Side-chain replacements in a minibinder against a mycobacterial head-to-tail adaptor

Target, the head-to-tail adaptor from Mycobacterium: MPTSELTTADAASYTKGRLDADDPETERLLDAATAACRKYAGWHVTPTTTETITIDGSGWSSLILPTQNIVSLTSITADGTAVDLSEVQQSADAAGVLYRTGCKTWPRGYSNVSVSLEHGWDDAFDFQAAILEMVDRMAAQVGSVRGASGPPSERRVDDVSERWILTIGNSPELFSLINHQLVDRYRLIQFC

Starting binder: SEEELLYMALVFLRAARSRVLKNSRGSSSEEADEMYRRLREMYRIVQEIYYEYYYEEERRRRQ

Here is the predicted structure of the unmutated complex.
């Protein structure tokens, strides 16, 4: 029964009707909040998604992937050569870690290992709640102008709020709107 | 090698984090959130050290 993807109806329901499910602004806020939470987490988290991850080979028998939940492995190449999946084991203890068996290693290199997989969760409801809470917080900031209950074009004279929302995924000020207690448990740490 | 041991430490820290997440999903616990936060910080520190060795070794190989 769980759904893995939020809709504008979910945002409208969560905000108790302060946002209209049919308003394009509601969709923009939901998209922005989703993108911000995923950028903060360092990966998409939810729903389960099929994609190819390309990373630097470790040089060791273990390989750490930027994911916390692998549903299935589809294919792997290392230095352009297909890796036999029967010789790859997922760590039972360390989510997102792959071992190569038979005294083999993942060749060290830059962007030389590609893993095609299904990963993420369909039931990360706390992450979804953080997205909805962020939508509500963003709407409250826009809502100080929206007290007139008009179409988006009537919210602000110079449309500064809408322009700010459209850049939300690149603004560190918006990370302060994220409920870190709900998102931090899904957060990957990336080297930079 | 030191690099290999540091990478194994990252794997073990990933395992500890995975267990805390698995045990706390669907529940709210200040204790679990604090433990998760501390393990994430340890992972960050070890990862920083690992890449210092990685860059140092790459510099030596180029010379």
């Amino acid at each position: 029964m769980p759904t893995s993807e939020l809709t504008t109806a979910d945002a409208a329901s969560y905000t108790k009707g302060r946002l209209d499910a049919d308003d394009p602004e509601t969709e923009r806020l939901l998209d922005a909040a989703t993108a911000a939470c995923r950028k903060y987490a360092g990966w998409h988290v939810t729903p389960t998604t099929t994609e190819t991850i390309t990373i630097d080979g470790s040089g060791w028998s273990s390989l750490i992937l930027p994911t916390q939940n692998i549903v299935s492995l589809t294919s792997i190449t290392a230095d352009g050569t297909a890796v036999d999946l029967s010789e790859v084991q997922q760590s039972a203890d360390a989510a997102g870690v792959l071992y190569r068996t038979g005294c083999k290693t993942w060749p060290r290199g830059y962007s030389n290992v590609s893993v095609s997989l299904e990963h993420g969760w369909d039931d990360a409801f706390d992450f979804q709640a953080a997205i909805l809470e962020m939508v509500d917080r963003m709407a409250a900031q826009v809502g100080s102008v929206r007290g007139a209950s008009g179409p988006p074009s009537e919210r602000r004279v110079d449309d500064v709020s809408e322009r700010w929302i459209l850049t939300i995924g690149n603004s560190p000020e918006l990370f302060s709107l994220i409920n870190h207690q709900l998102v931090d448990r899904y957060r990957l740490i990336q080297f930079c | 090698s030191e690099e290999e041991l540091l990478y194994m430490a990252l794997v073990f820290l990933r395992a500890a984090r995975s267990r805390v997440l698995k045990n706390s999903r669907g529940s709210s616990s200040e204790e679990a959130d604090e433990m998760y936060r501390r393990l994430r910080e340890m992972y960050r520190i070890v990862q920083e050290i690992y890449y210092e060795y990685y860059y140092e070794e790459e510099r030596r190989r180029r010379q």

All structures and changes in binding described here were computed, not measured.

The first trial made the binder replacements Y36->L and Y54->F, and predicted binding was essentially unchanged. Both lay in the second helix. Leucine gave up the tyrosine's packing on target D184 and only grazed R185, while phenylalanine kept target R108 but lost Y110. New polar contacts to target D184 may have compensated. The starting design remained the current lead.

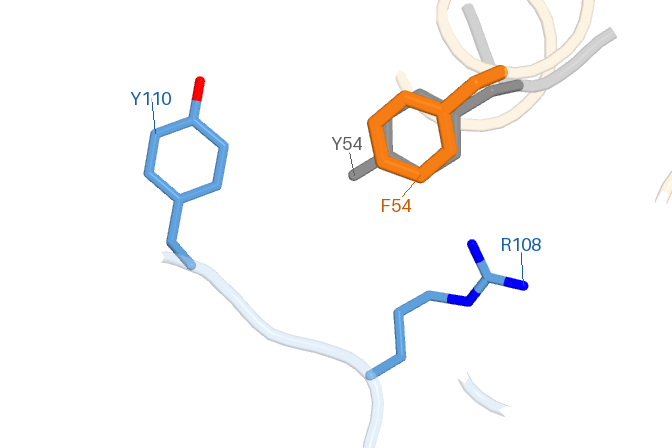
Binder replacement Y54->F beside target R108 and Y110, with the old side chain gray, the new one orange and target residues blue. In every panel, a dashed line is a polar contact in that particular model; the description keeps to bonds found in a majority of the models.

Pairing A15->M with R40->Y also left the modelled interaction about the same. In the first helix, methionine made less contact than alanine had with the target's D93–A94 loop. Tyrosine exchanged the arginine's like-charge approach to target R187 for a hydrogen bond and still packed on I189. Gain and loss may have cancelled, and neither replacement was kept.

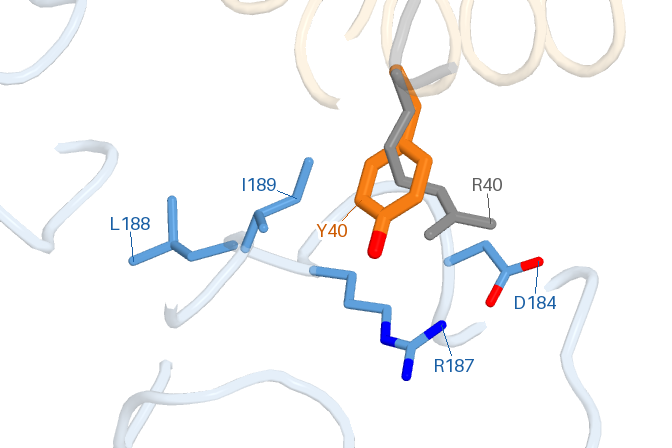
R40->Y beside target D184, R187, L188 and I189.

R40->Q with Y50->L was expected neither to help nor to hurt. Glutamine hydrogen-bonded to the backbone of target R187, while leucine lost the tyrosine's faint contact with target S58 and W60. Removing the positive charge near R187 was apparently not enough in this combination, and the current lead stood.

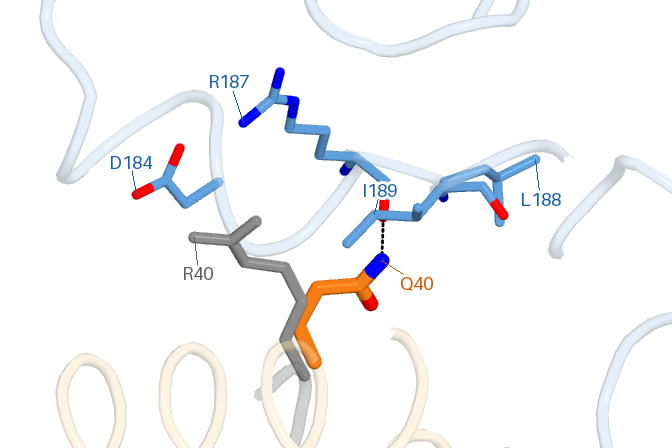
R40->Q beside target R187 and I189.

The next trial, E3->A with Q47->S, made no appreciable difference to predicted binding. Alanine lost the glutamate's salt bridge to target R108 and most of its packing on W60, but binder E57 formed a bridge to R108, perhaps standing in. Serine still reached target F191, as glutamine had. The pair was set aside.

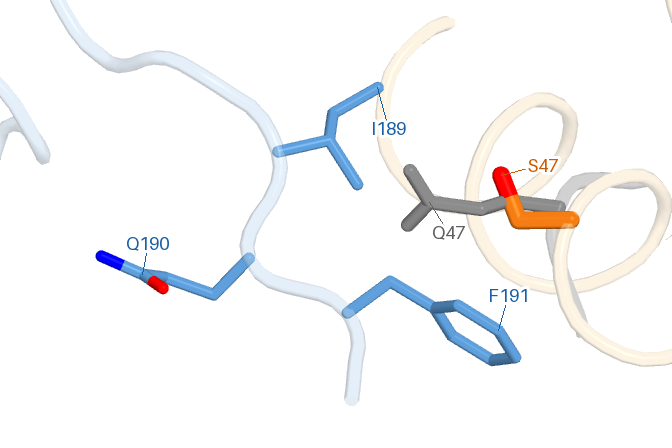
Q47->S beside target I189, Q190 and F191.

With E4->V and V11->W, the modelled interaction became far weaker. Binder E4 had rested on target W60, and V11 on target I64 and V97. The variant could not be placed reliably, so its contacts were unknown. Tryptophan may have been too bulky for a site that accommodated valine, although E4->V could also have contributed. Both were dropped.

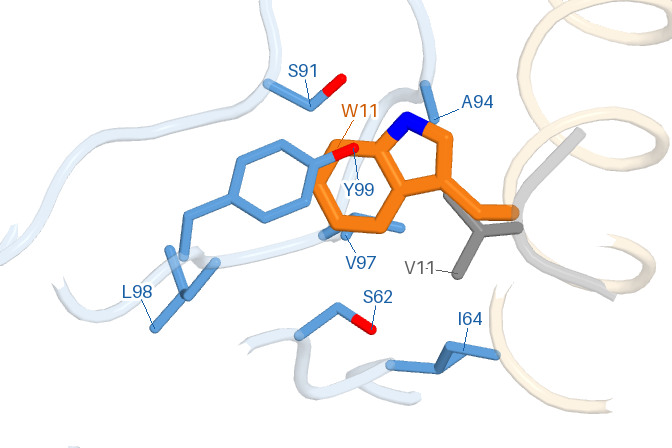
V11->W, laid onto the earlier design's pose, near target I64, V97 and Y99.

V11->I together with Y54->W was predicted to improve binding. Isoleucine kept the valine's packing on target I64 and V97 while offering slightly more nonpolar surface. Tryptophan retained the tyrosine's contacts with target R108 and Y110, and its backbone gained a hydrogen bond to R108. Either enlargement could have filled its site better, and this variant became the current lead.

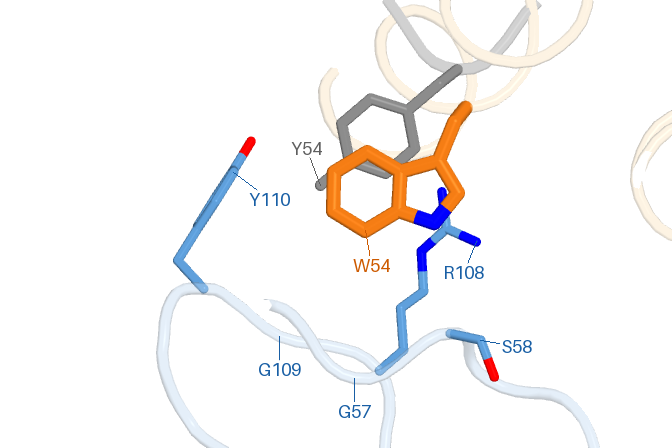
Y54->W beside target R108, G109 and Y110.

Predicted binding was weaker after R14->F and E58->A. Arginine had hydrogen-bonded to the target backbone at L65, T67 and A95, whereas phenylalanine packed among I64, A94, G96, V97 and I189. Alanine lost the glutamate's salt bridge to target R108, and binder L10 and S18 also lost their target contacts. The new packing seemingly failed to repay these losses, and the pair was discarded.

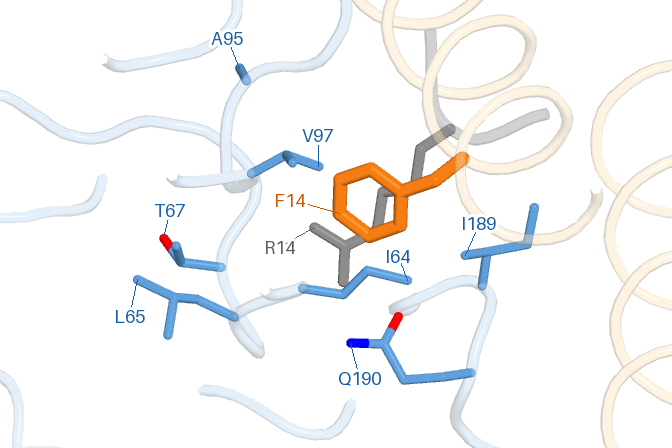
R14->F among target I64, L65, T67, A95, V97 and I189.

The replacements R25->E and R40->N strengthened the modelled interaction. Glutamate, in the binder's connecting loop, gave up the arginine's contacts with target W121, D123 and Y186. Asparagine kept the packing on target I189 without the like charge beside R187, and binder Q47 gained a hydrogen bond to the I189 backbone. Since tyrosine and glutamine had also removed that charge without a net gain, asparagine's small size or the loop replacement may have mattered. Both entered the current lead.

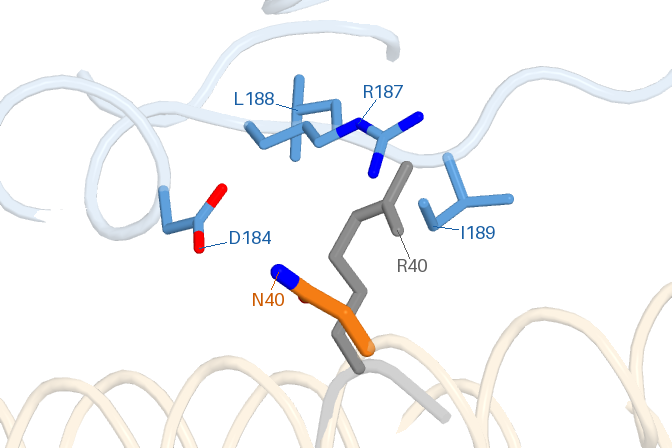
R40->N beside target R187, L188 and I189.

E48->R with Y55->R was predicted to impair binding severely. Binder E48 had only brushed target F191, but Y55 had packed against both Y110 and F191. Neither arginine held a lasting contact, and binder R17 lost its hold on target D184 and R185. Losing an aromatic ring between aromatic partners was a plausible cause, and the current lead was retained.

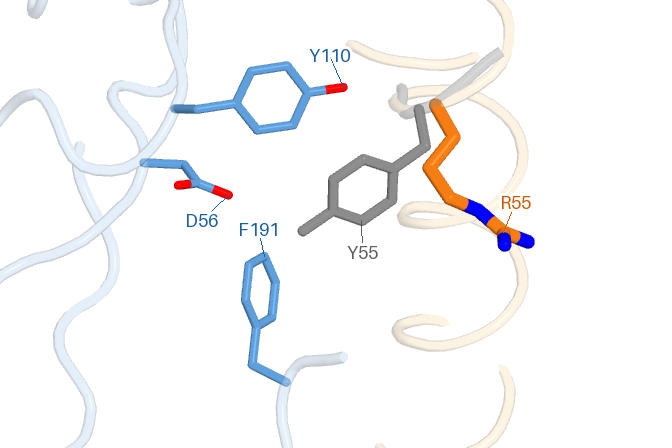
Y55->R near target D56, Y110 and F191.

Combining R14->I and Y50->F gave stronger predicted binding. Isoleucine traded the arginine's hydrogen bonds to the target backbone for packing on I64, A94 and V97. Phenylalanine packed on target W60, where tyrosine had by then formed a hydrogen bond. Binder Y36 and N40 also gained hydrogen bonds to the backbone of target R187. A compact branched residue may have suited position 14 better than the ring tried earlier, though the partner replacements differed. This became the current lead.

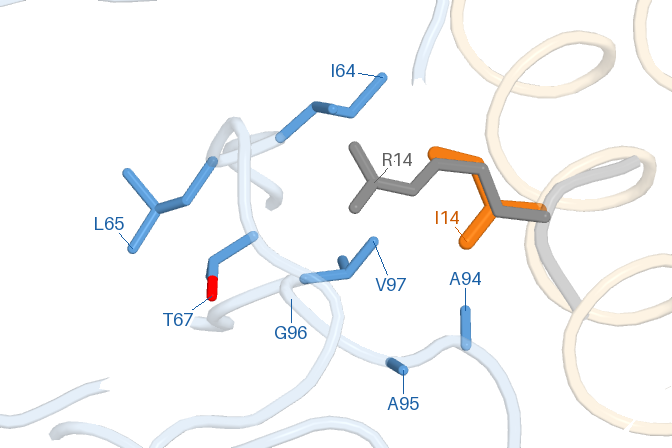
R14->I among target I64, A94, A95 and V97.

L10->W and S18->M made the modelled interaction much weaker. Tryptophan packed on target I64, as leucine had, while methionine touched target A95 but could not reproduce the serine's hydrogen bond to its backbone. Binder I14 lost target V97, and binder Y36 lost its hydrogen bonds, suggesting that the added bulk disturbed the seating of the helices. Neither was adopted.

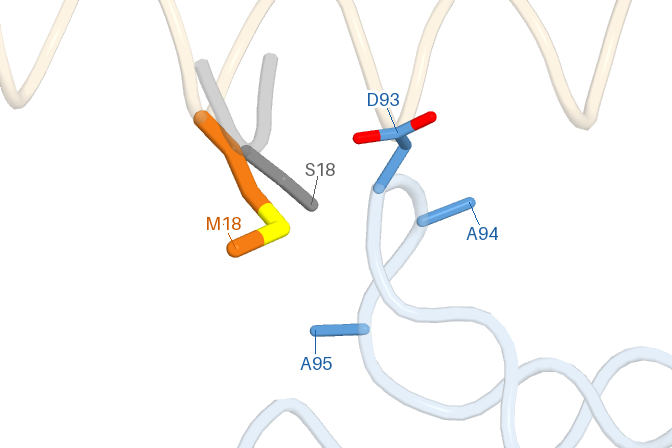
S18->M beside target D93, A94 and A95.

A trial of S24->L with Y51->R was expected to hurt binding. Binder position 24 had no stable target contact before or after. Arginine, however, lost the tyrosine's packing on target F191, making that the likelier source of the decline, although binder I14, S18 and Y36 also lost contacts. The current lead stayed in place.

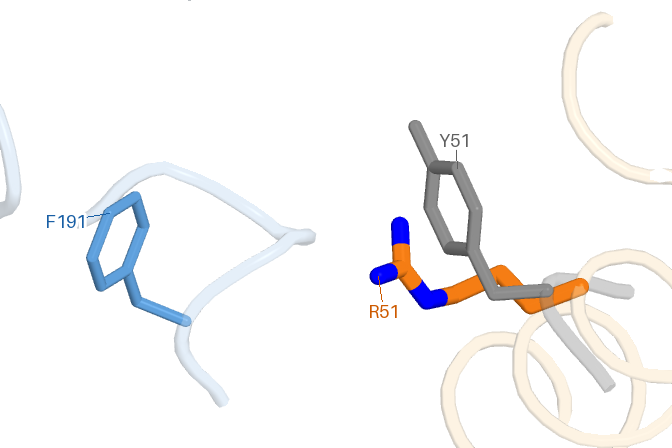
Y51->R near target F191.

Predicted binding fell sharply with A15->K and W54->S. Lysine kept the alanine's packing and added a salt bridge to target D93. Serine scarcely reached target R108, whereas tryptophan had covered G57, S58, W60 and R108. Binder Y55 also lost its packing and E58 its salt bridge, suggesting that the large ring had supported this end of the interface. The pair was rejected.

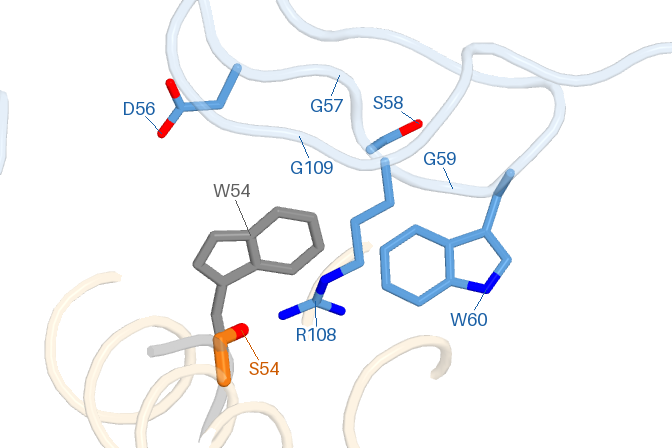
W54->S near target G57, S58, W60 and R108.

Y51->I with E58->M weakened the modelled interaction. Isoleucine still touched target F191, as tyrosine had, but binder Y55 no longer did. Methionine packed along target R108, G109 and Y110 at the cost of the glutamate's salt bridge. Both positions had featured in earlier declines, so either could have been responsible, and neither replacement was carried forward.

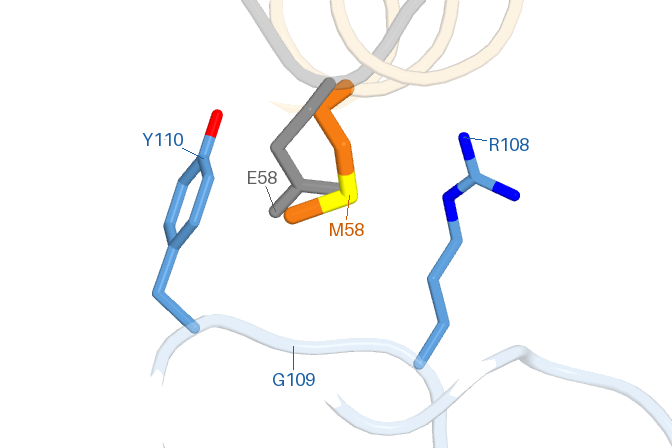
E58->M beside target R108, G109 and Y110.

Y7->I and I14->L were expected to hurt binding greatly. Tyrosine had spanned target S58, W60, S62 and I64 and hydrogen-bonded to the I64 backbone, but isoleucine reached only W60. At position 14, leucine kept target I64 and lost A94 and V97. Both reach and branching may therefore have mattered along the first helix, and the current lead was kept.

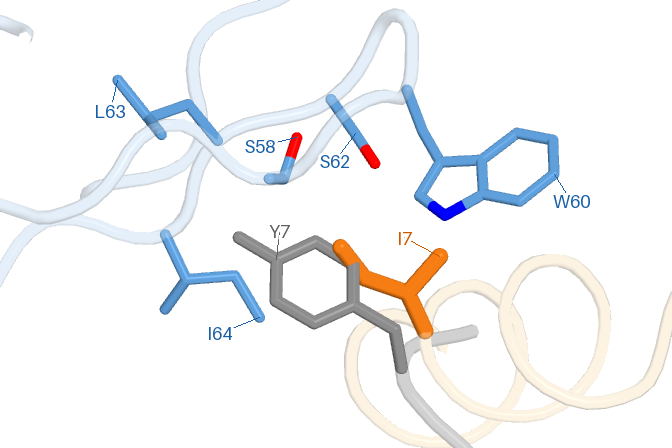
Y7->I near target S58, W60, S62 and I64.

The best design overall carried V11->I, R14->I, R25->E, R40->N, Y50->F and Y54->W. It had a confidently modelled interface and far stronger predicted binding than the starting design.

Final binder: SEEELLYMALIFLIAARSRVLKNSEGSSSEEADEMYRRLNEMYRIVQEIFYEYWYEEERRRRQ

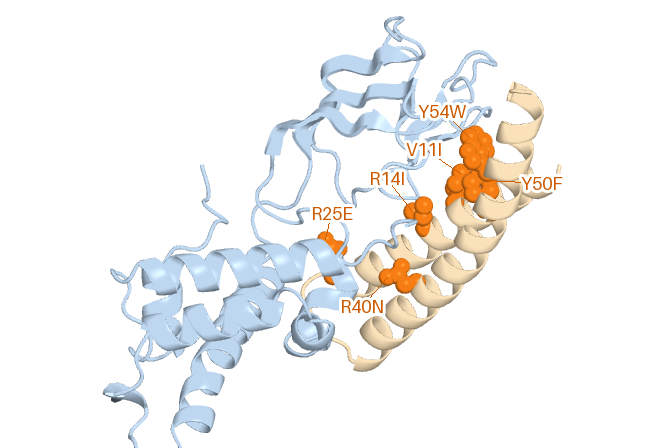
The final complex, with the target pale blue, the binder pale orange and the side chains that differ from the start as orange spheres.

Because replacements came in pairs, individual preferences remained inferences. On the first helix, the predictions favored tyrosine at binder position 7, reaching from target W60 to I64, and isoleucines at 11 and 14 against target I64 and V97. Serine at 18 supplied a hydrogen bond to the backbone of target A95. On the second helix, they favored a small neutral amide at 40 beside target R187 and I189, and aromatic rings at 50, 51, 54 and 55 against target W60, R108, Y110 and F191. Glutamate at 58 complemented the charge of target R108, while the contacts of binder R25 appeared dispensable.

The predictions argued against tryptophan at binder positions 10 or 11, methionine at 18, and small or charged substitutes for the aromatic residues at 7, 51, 54 and 55. Added nonpolar surface appeared useful only where it fitted and left the neighbouring contacts largely intact.